Reading the interface of a nanobody against an archaeal SCP2 domain

The target was an SCP2 domain-containing protein from a Candidatus Lokiarchaeota archaeon, and the sequence used may be one domain of it.

Target sequence: MSEIENAFEIIRKGFNKELASKLRRKLIIEYFIQGEKGGIWSITIYNGKLQIIKEKAGDPDIRLRFSSGNCLLRYYRKEFSELEGFNSGCLFLSGSLTLLFHYYRIIGFKS

The site was mostly helical. It combined a greasy patch, running from L97 to F101 with F86 nearby, and a basic stretch containing K22, R24 and R25. The binder was a nanobody of 119 residues, with each chain numbered sequentially rather than by an antibody scheme.

Starting nanobody: QVQLAETGGGLVQPGGARTLSCAASESISNFPILGWYRQAPGKPRELVAEILDNGILVYGDSLKGRFTISRDNAANTVNLQMNNLAPEDTALYYCNAIRLILLKGLDYWGQGTQVTVSS

Backbone model:
């Protein structure tokens, strides 16, 4: 599996269906991965289900940009912090920090 | 230290209604996530409702439609309106506030207010 696929597998394994089912609207997270084999993925959380597709899924609540698939994988392996990712240019984000925090609770990703 | 104080608990008849209120020692606008939790005897604490700073609502599965969370900026409170109460709603109800530092959440909790629905 590619580094990008491995990173999304970490997200799938952490997904908490019970917590996700309590959210009363669709949550859309857009991932833009730069570099070869990169592109745009969307994660949609709705009705306690997580869907990952390699395309845009409308108006995202959160946009995350990673400079490479390696950066994406290392981040979800907790090999560097958000601040370190911002400073290195590996990680950029826009959108609601509150929704990003809630998304991270749903996928079991805690700093 | 942030202080949260719940009020509005007490004894209520089945089918009755109650509004719980949580007053904060600082502006509730400082907390992007505010919520109510409850704990019945012998059960784990469970989410009742949350309200996010953009107005998005999160409700526990069995509570939707009977319970409504809201912010009252003028009173500096977060409120839980409970309707059509049943004995299974008997629990200690806690106010929760989360401050975000980047992506780390700092949780603050009240002491809780008891709601008892007679059988």
């Amino acid at each position: 599996m590619s580094e990008i696929e491995n990173a999304f597998e970490i997200i799938r394994k952490g997904f908490n269906k019970e917590l996700a089912s309590k959210l009363r609207r669709k949550l859309i997270i857009e991932y833009f991965i730069q570099g070869e084999k990169g592109g745009i993925w969307s994660i949609t959380i709705y009705n306690g289900k997580l869907q990952i597709i390699k395309e845009k899924a409308g108006d995202p609540d959160i946009r995350l940009r990673f400079s490479s698939g390696n950066c994406l994988l290392r981040y979800y392996r907790k090999e560097f912090s958000e601040l370190e990712g911002f400073n290195s240019g590996c990680l950029f984000l826009s959108g609601s920090l509150t929704l990003l925090f809630h998304y991270y609770r749903i996928i079991g990703f805690k700093s | 230290q942030v202080q949260l104080a719940e009020t509005g608990g007490g004894l209520v008849q089945p089918g009755g209604a109650r509004t719980l209120s949580c007053a904060a020692s600082e502006s509730i606008s400082n907390f992007p996530i505010l919520g109510w939790y409850r704990q019945a005897p012998g059960k784990p604490r469970e989410l009742v409702a949350e309200i996010l700073d953009n107005g998005i609502l999160v409700y526990g599965d069995s509570l939707k439609g009977r319970f409504t969370i809201s912010r009252d900026n003028a009173a500096n409170t977060v409120n839980l309106q409970m309707n059509n109460l049943a004995p299974e709603d008997t629990a200690l109800y806690y106010c929760n506030a989360i401050r975000l530092i980047l992506l780390k959440g700092l949780d603050y909790w009240g002491q809780g207010t008891q709601v008892t629905v007679s059988s």

All structures and binding effects here were model predictions, and experiments might show otherwise. Each mutant was compared with the parent sequence, meaning the best design up to that point. Mutations always refer to the nanobody.

The first mutant combined P32V, D53G and L103F. P32 in CDR1 and D53 in CDR2 both rested on the target's T98, with D53 also hydrogen bonding to it, while L103 in CDR3 lay against the target's E82, L100, F101 and Y104. The mutant came out far behind in the prediction and had no reliable placement on the target. Glycine could not supply the side-chain hydrogen bond, but the loss could not be assigned to any one mutation.

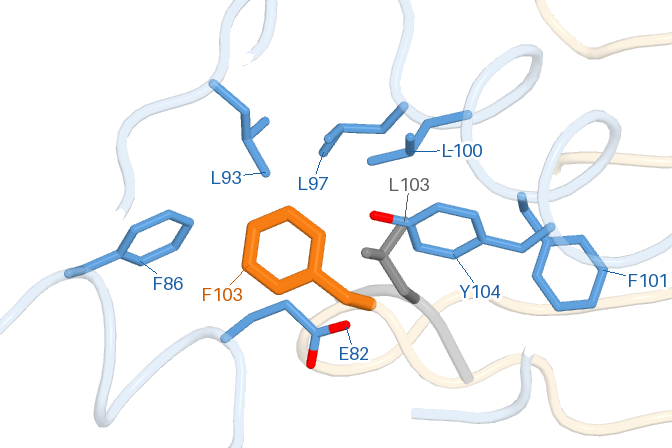
L103F is shown near the target's E82, F86, L100 and F101, with the old side chain gray, the new one orange and target residues blue. Only one of the repeated predictions is pictured each time, with dashes for its possible hydrogen bonds; the text goes by what most predictions agree on, which may be fewer bonds.

D53Y changed only the aspartate that hydrogen bonded to the target's T98. Predicted affinity was much lower, and the binding geometry became uncertain. A tyrosine ring was probably too large to make the close polar contact that the short carboxylate had made.

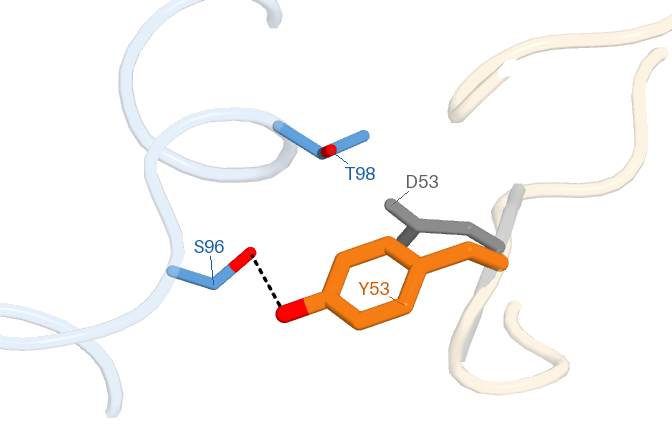
D53Y is shown with the target's S96 and T98.

I56R replaced a CDR2 isoleucine that sat against the target's R25 and L99. This mutant was a poorer predicted binder, with no dependable model of the complex. A long, positive side chain beside the target's own arginine may have been repelled.

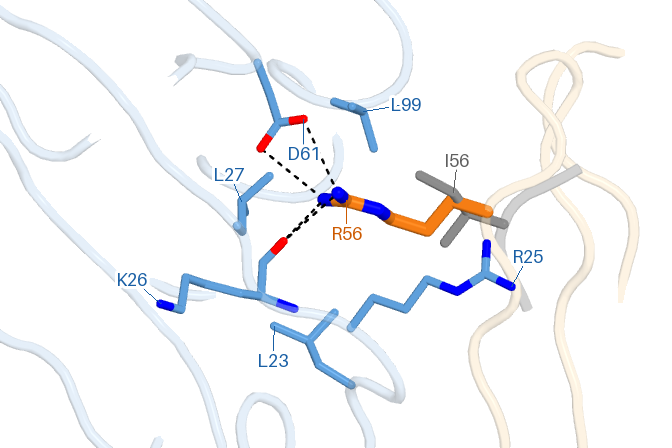
I56R is shown with target residues including L23, R25, K26 and L99.

I33V removed one carbon from a CDR1 side chain that touched the target's T98 and F101. The mutation was predicted to be harmful, and the nanobody no longer settled convincingly on the site. Valine is still hydrophobic, so the likely problem was its shorter reach.

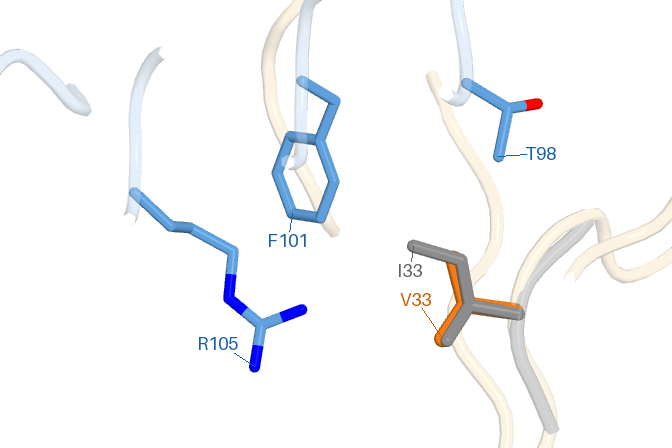
I33V is shown with the target's T98, F101 and R105.

N54V, L57M and L100K came together. In CDR2, N54 only grazed the target's R25 and L99, and L57 grazed its R24, while the nanobody's L100 in CDR3 leaned on the target's F101. The mutant was expected to be a much weaker binder, and its position could not be trusted. Putting a charge on the greasy patch was a plausible cause, although the lysine was not tested alone.

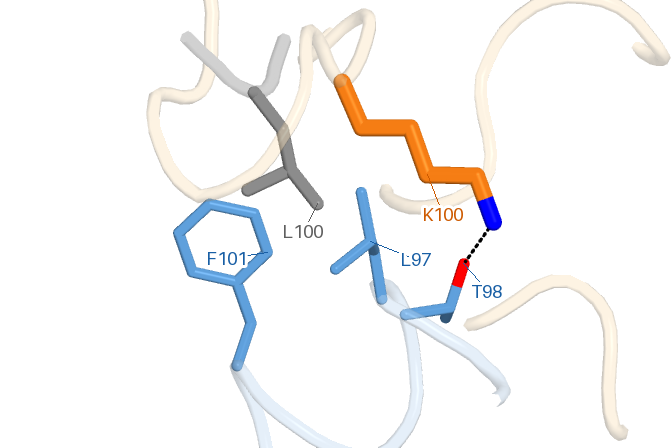
L100K is shown with the target's L97, T98 and F101.

P32A exchanged the CDR1 proline lying on the target's T98 for alanine. It came out far ahead in the prediction and became the parent sequence. Alanine kept the T98 contact, and the nanobody's L100 and L103 now also reached the target's L97. Removing the rigid proline ring may have let the loops seat more closely, which would explain why the new contacts appeared in CDR3, away from the mutation.

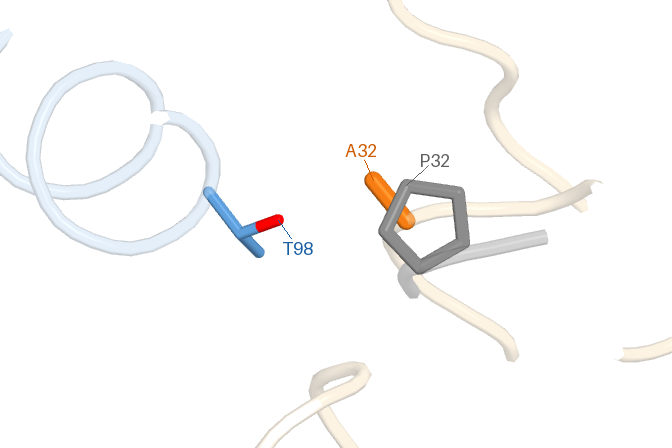
P32A is shown with the target's T98.

L102T altered the CDR3 leucine that met the target's F86. Predicted affinity was lower. The threonine lost F86 and only brushed the target's L97, suggesting that a short, polar side chain could not replace leucine against the aromatic ring.

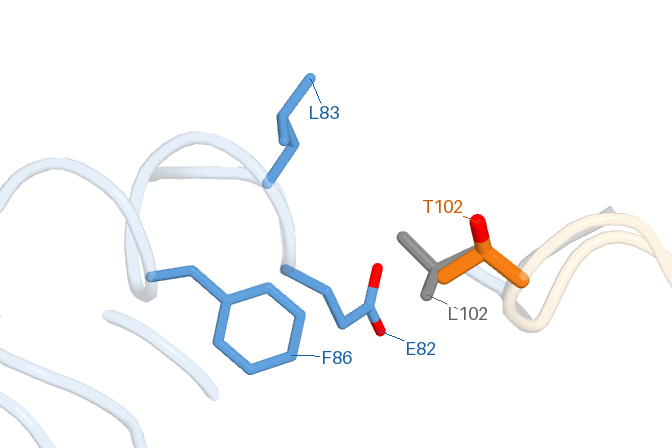
L102T is shown with the target's E82, L83 and F86.

I33E put an acid in place of the isoleucine touching the target's T98 and F101. This was a far poorer predicted binder, without a credible binding mode. Covering a carboxylate with a nonpolar surface costs it favorable contacts with water. Together with the valine result, this suggested that position 33 needed both the size and the greasiness of isoleucine.

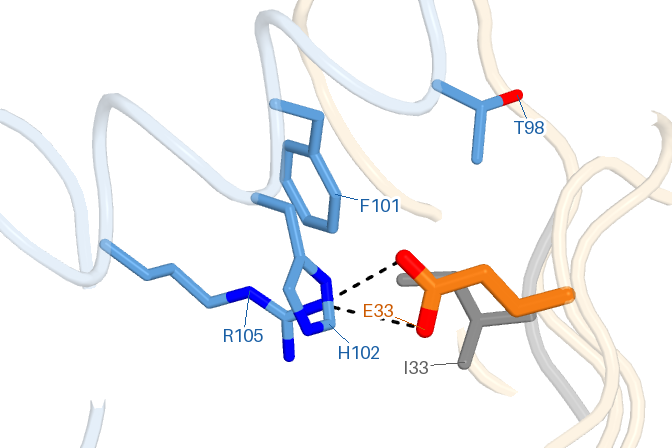
I33E is shown with the target's T98, F101, H102 and R105.

I98P changed a CDR3 isoleucine that lay against the target's F101. The mutation was predicted to be very harmful and left the arrangement of the complex unresolved. Proline restricts the backbone and has no amide hydrogen, so it may have distorted the base of CDR3 as well as removing a hydrophobic contact.

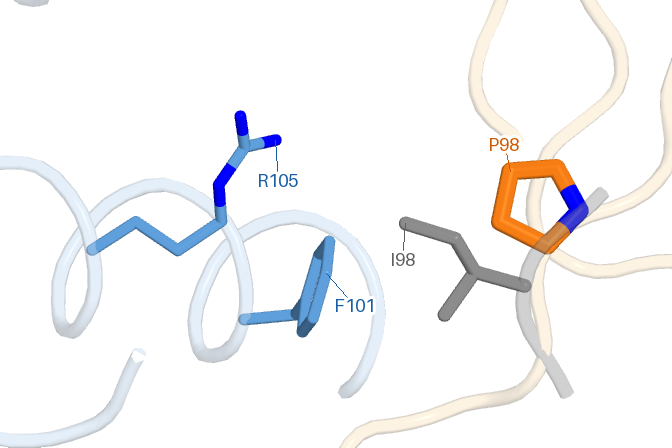
I98P is shown with the target's F101 and R105.

Y59W enlarged a CDR2 residue whose backbone hydrogen bonded to that of the target's K22, and which also rested on its R24. The mutant came out behind in the prediction. Tryptophan kept both interactions, but the nanobody's L57 lost a backbone hydrogen bond it had been making to the target's R24, and its L103 lost contact with the target's F101. The bigger ring probably shifted the whole nanobody a little.

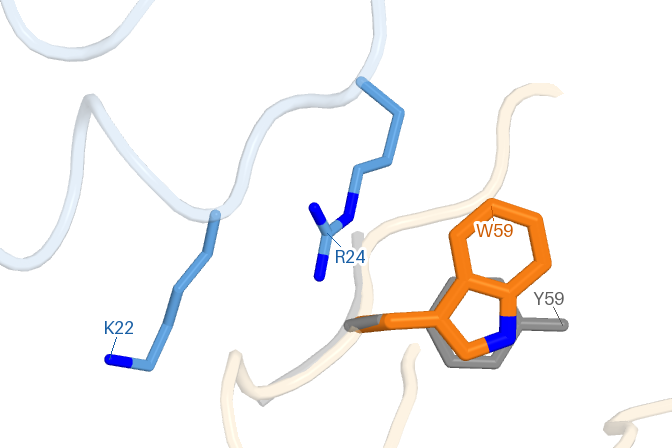
Y59W is shown with the target's K22 and R24.

D53Y was tried again, now in the parent sequence carrying A32, where the aspartate still hydrogen bonded to the target's T98. The mutant was expected to be a far weaker binder and again could not be placed with confidence. The same result in both backgrounds supported the idea that this spot suited a compact hydrogen-bonding group.

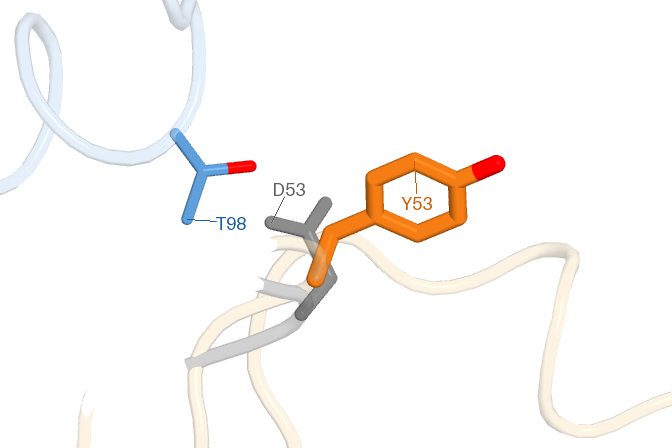
D53Y is shown with the target's T98.

V58I added one carbon to a CDR2 valine that touched the target's K22 and L23. Predicted affinity was higher, and the mutation joined the parent sequence. Isoleucine kept K22 and traded L23 for the target's H102, although the backbone hydrogen bond from the nanobody's L57 to the target's R24 was lost. The extra reach toward H102 probably outweighed those losses.

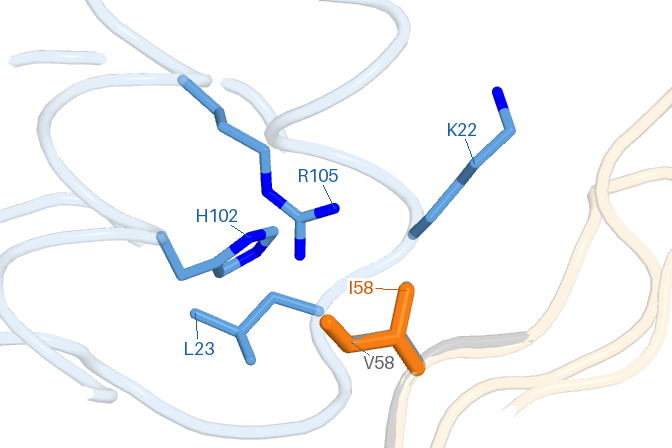
V58I is shown with the target's K22, L23, H102 and R105.

I56T placed a smaller, polar residue where isoleucine had met the target's R25 and L99. The mutation was predicted to be helpful and was carried forward. Threonine kept both contacts. The nanobody's L57 regained its backbone hydrogen bond to the target's R24 and lay against that residue, while its I58 picked up the target's L23. Unlike the long arginine tried earlier, a compact, uncharged side chain seemed to let CDR2 draw closer to the basic stretch.

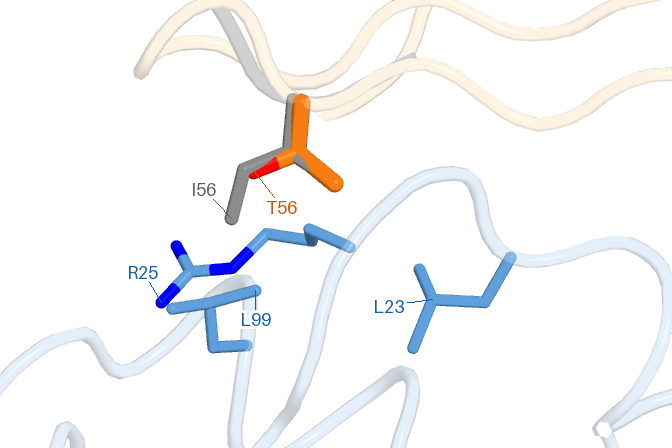
I56T is shown with the target's L23, R25 and L99.

L52S, I58D and L100I were made together. L52 in CDR2 had rested on the target's T98, I58 on its K22, L23 and H102, and the nanobody's L100 on its L97, T98 and F101. The mutant fell far behind in the prediction, with no trustworthy geometry. Serine and aspartate both removed hydrophobic surface, and isoleucine changed the branching at position 100, but their effects could not be separated.

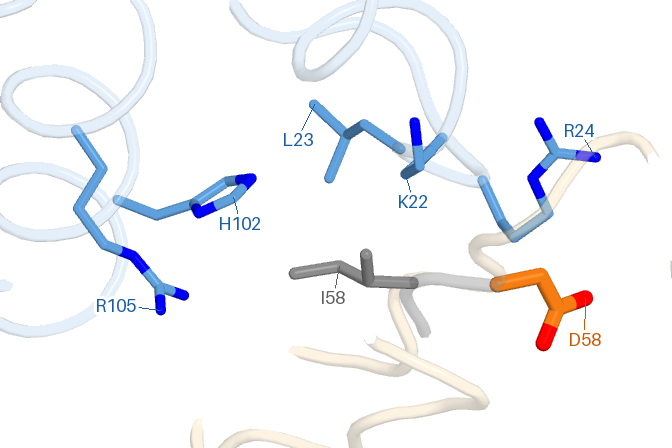
I58D is shown with the mutant laid onto the parent sequence's pose, near the target's K22, L23, R24, H102 and R105.

Another mutant combined L57D, I58E and L103F. L57 had touched the target's R24 and bonded to its backbone, I58 had met its K22, L23 and H102, and L103 had lain among its E82, L97, L100, F101 and Y104. Predicted affinity was far lower. The new contacts looked attractive: D57 formed a salt bridge with the target's R24, E58 hydrogen bonded to its H102, and F103 reached its F86 and L93, though it left F101 and Y104. However, the nanobody's backbone hydrogen bonds from positions 57 and 59 disappeared, and its Y59 and T56 came away from the target's R24 and L99, respectively. The new side-chain bonds apparently did not compensate, although no single mutation could be blamed.

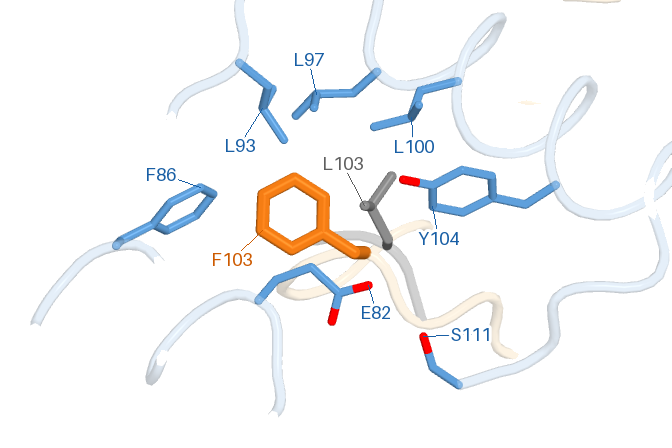
L103F is shown with target residues including E82, F86, L93, L97 and L100.

L52G removed the leucine side chain that sat on the target's T98. The result was a much poorer predicted binder. Glycine hardly reached T98, the nanobody's D53 and L100 no longer lay snugly against it, and its L103 left the target's L97. New contacts from the nanobody's I33 to the target's H102, and from N54 to the target's L99, were not enough. The leucine had probably braced its neighbors around T98.

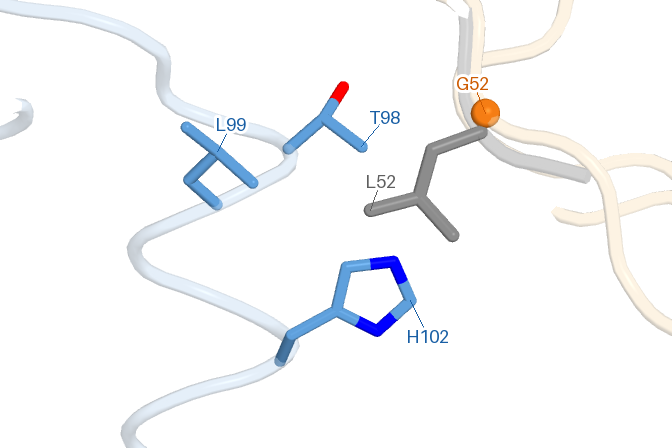
L52G is shown with the target's T98, L99 and H102.

N54D, L106I and D107K came as a set. N54 had only grazed the target's R25 and L99, and neither L106 nor D107 in CDR3 had a lasting contact with the target. The mutant was expected to be a stronger binder and became the parent sequence. D54 formed a salt bridge with the target's R25, and K107 hydrogen bonded to the backbone of its S111. I106 still made no regular contact, and the nanobody's T56 lost the target's L99. The polar additions at the rim plausibly helped, but none of the mutations was tested alone.

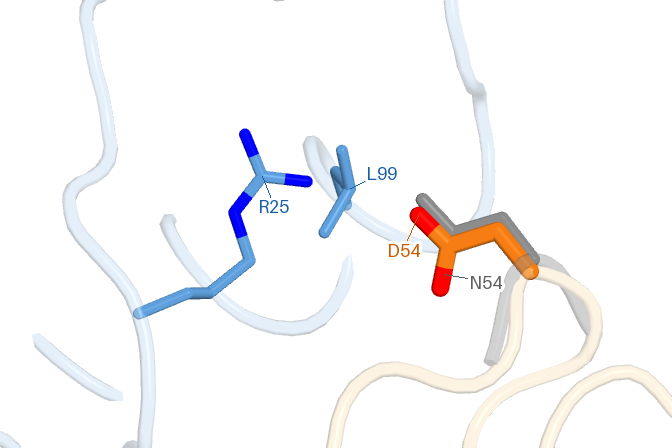
N54D is shown with the target's R25 and L99.

That mutant was the best design overall, carrying P32A, N54D, I56T, V58I, L106I and D107K. Its predicted affinity was far higher than that of the starting nanobody, and its interface was modelled with confidence.

Final nanobody: QVQLAETGGGLVQPGGARTLSCAASESISNFAILGWYRQAPGKPRELVAEILDDGTLIYGDSLKGRFTISRDNAANTVNLQMNNLAPEDTALYYCNAIRLILLKGIKYWGQGTQVTVSS

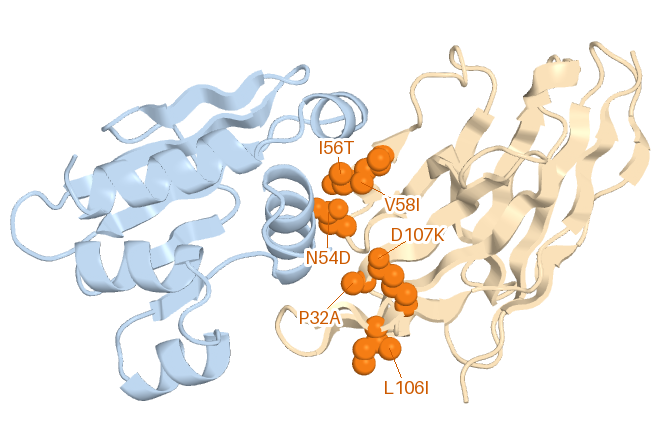
The whole final complex is shown with the target pale blue, the nanobody pale orange and the side chains that differ from the start as orange spheres.

The predictions favored a binder that closely surrounded the target's T98 and F101. On the nanobody, that meant a small alanine at 32, full-sized aliphatic side chains at I33, L52 and I98, and D53 for the hydrogen bond to T98. The CDR3 leucines at 100, 102 and 103 covered the greasy patch out to the target's L97 and F86.

Along the target's basic stretch, the predictions favored a compact threonine at nanobody position 56, isoleucine at 58, and intact backbone hydrogen bonds from L57 and Y59. Charges were best accommodated around the edge, where the nanobody's E50, D54 and D61 paired with the target's R105, R25 and K22, respectively, and its K107 reached the target's S111, though their separate contributions were unknown.

The predictions disfavored shrinking the nanobody's side chains at 33, 52 or 102, an acid at 33, arginine at 56, proline at 98, and added aromatic bulk at 53 or 59. They also gave reason to avoid buying a new salt bridge at the cost of the backbone pairing along CDR2.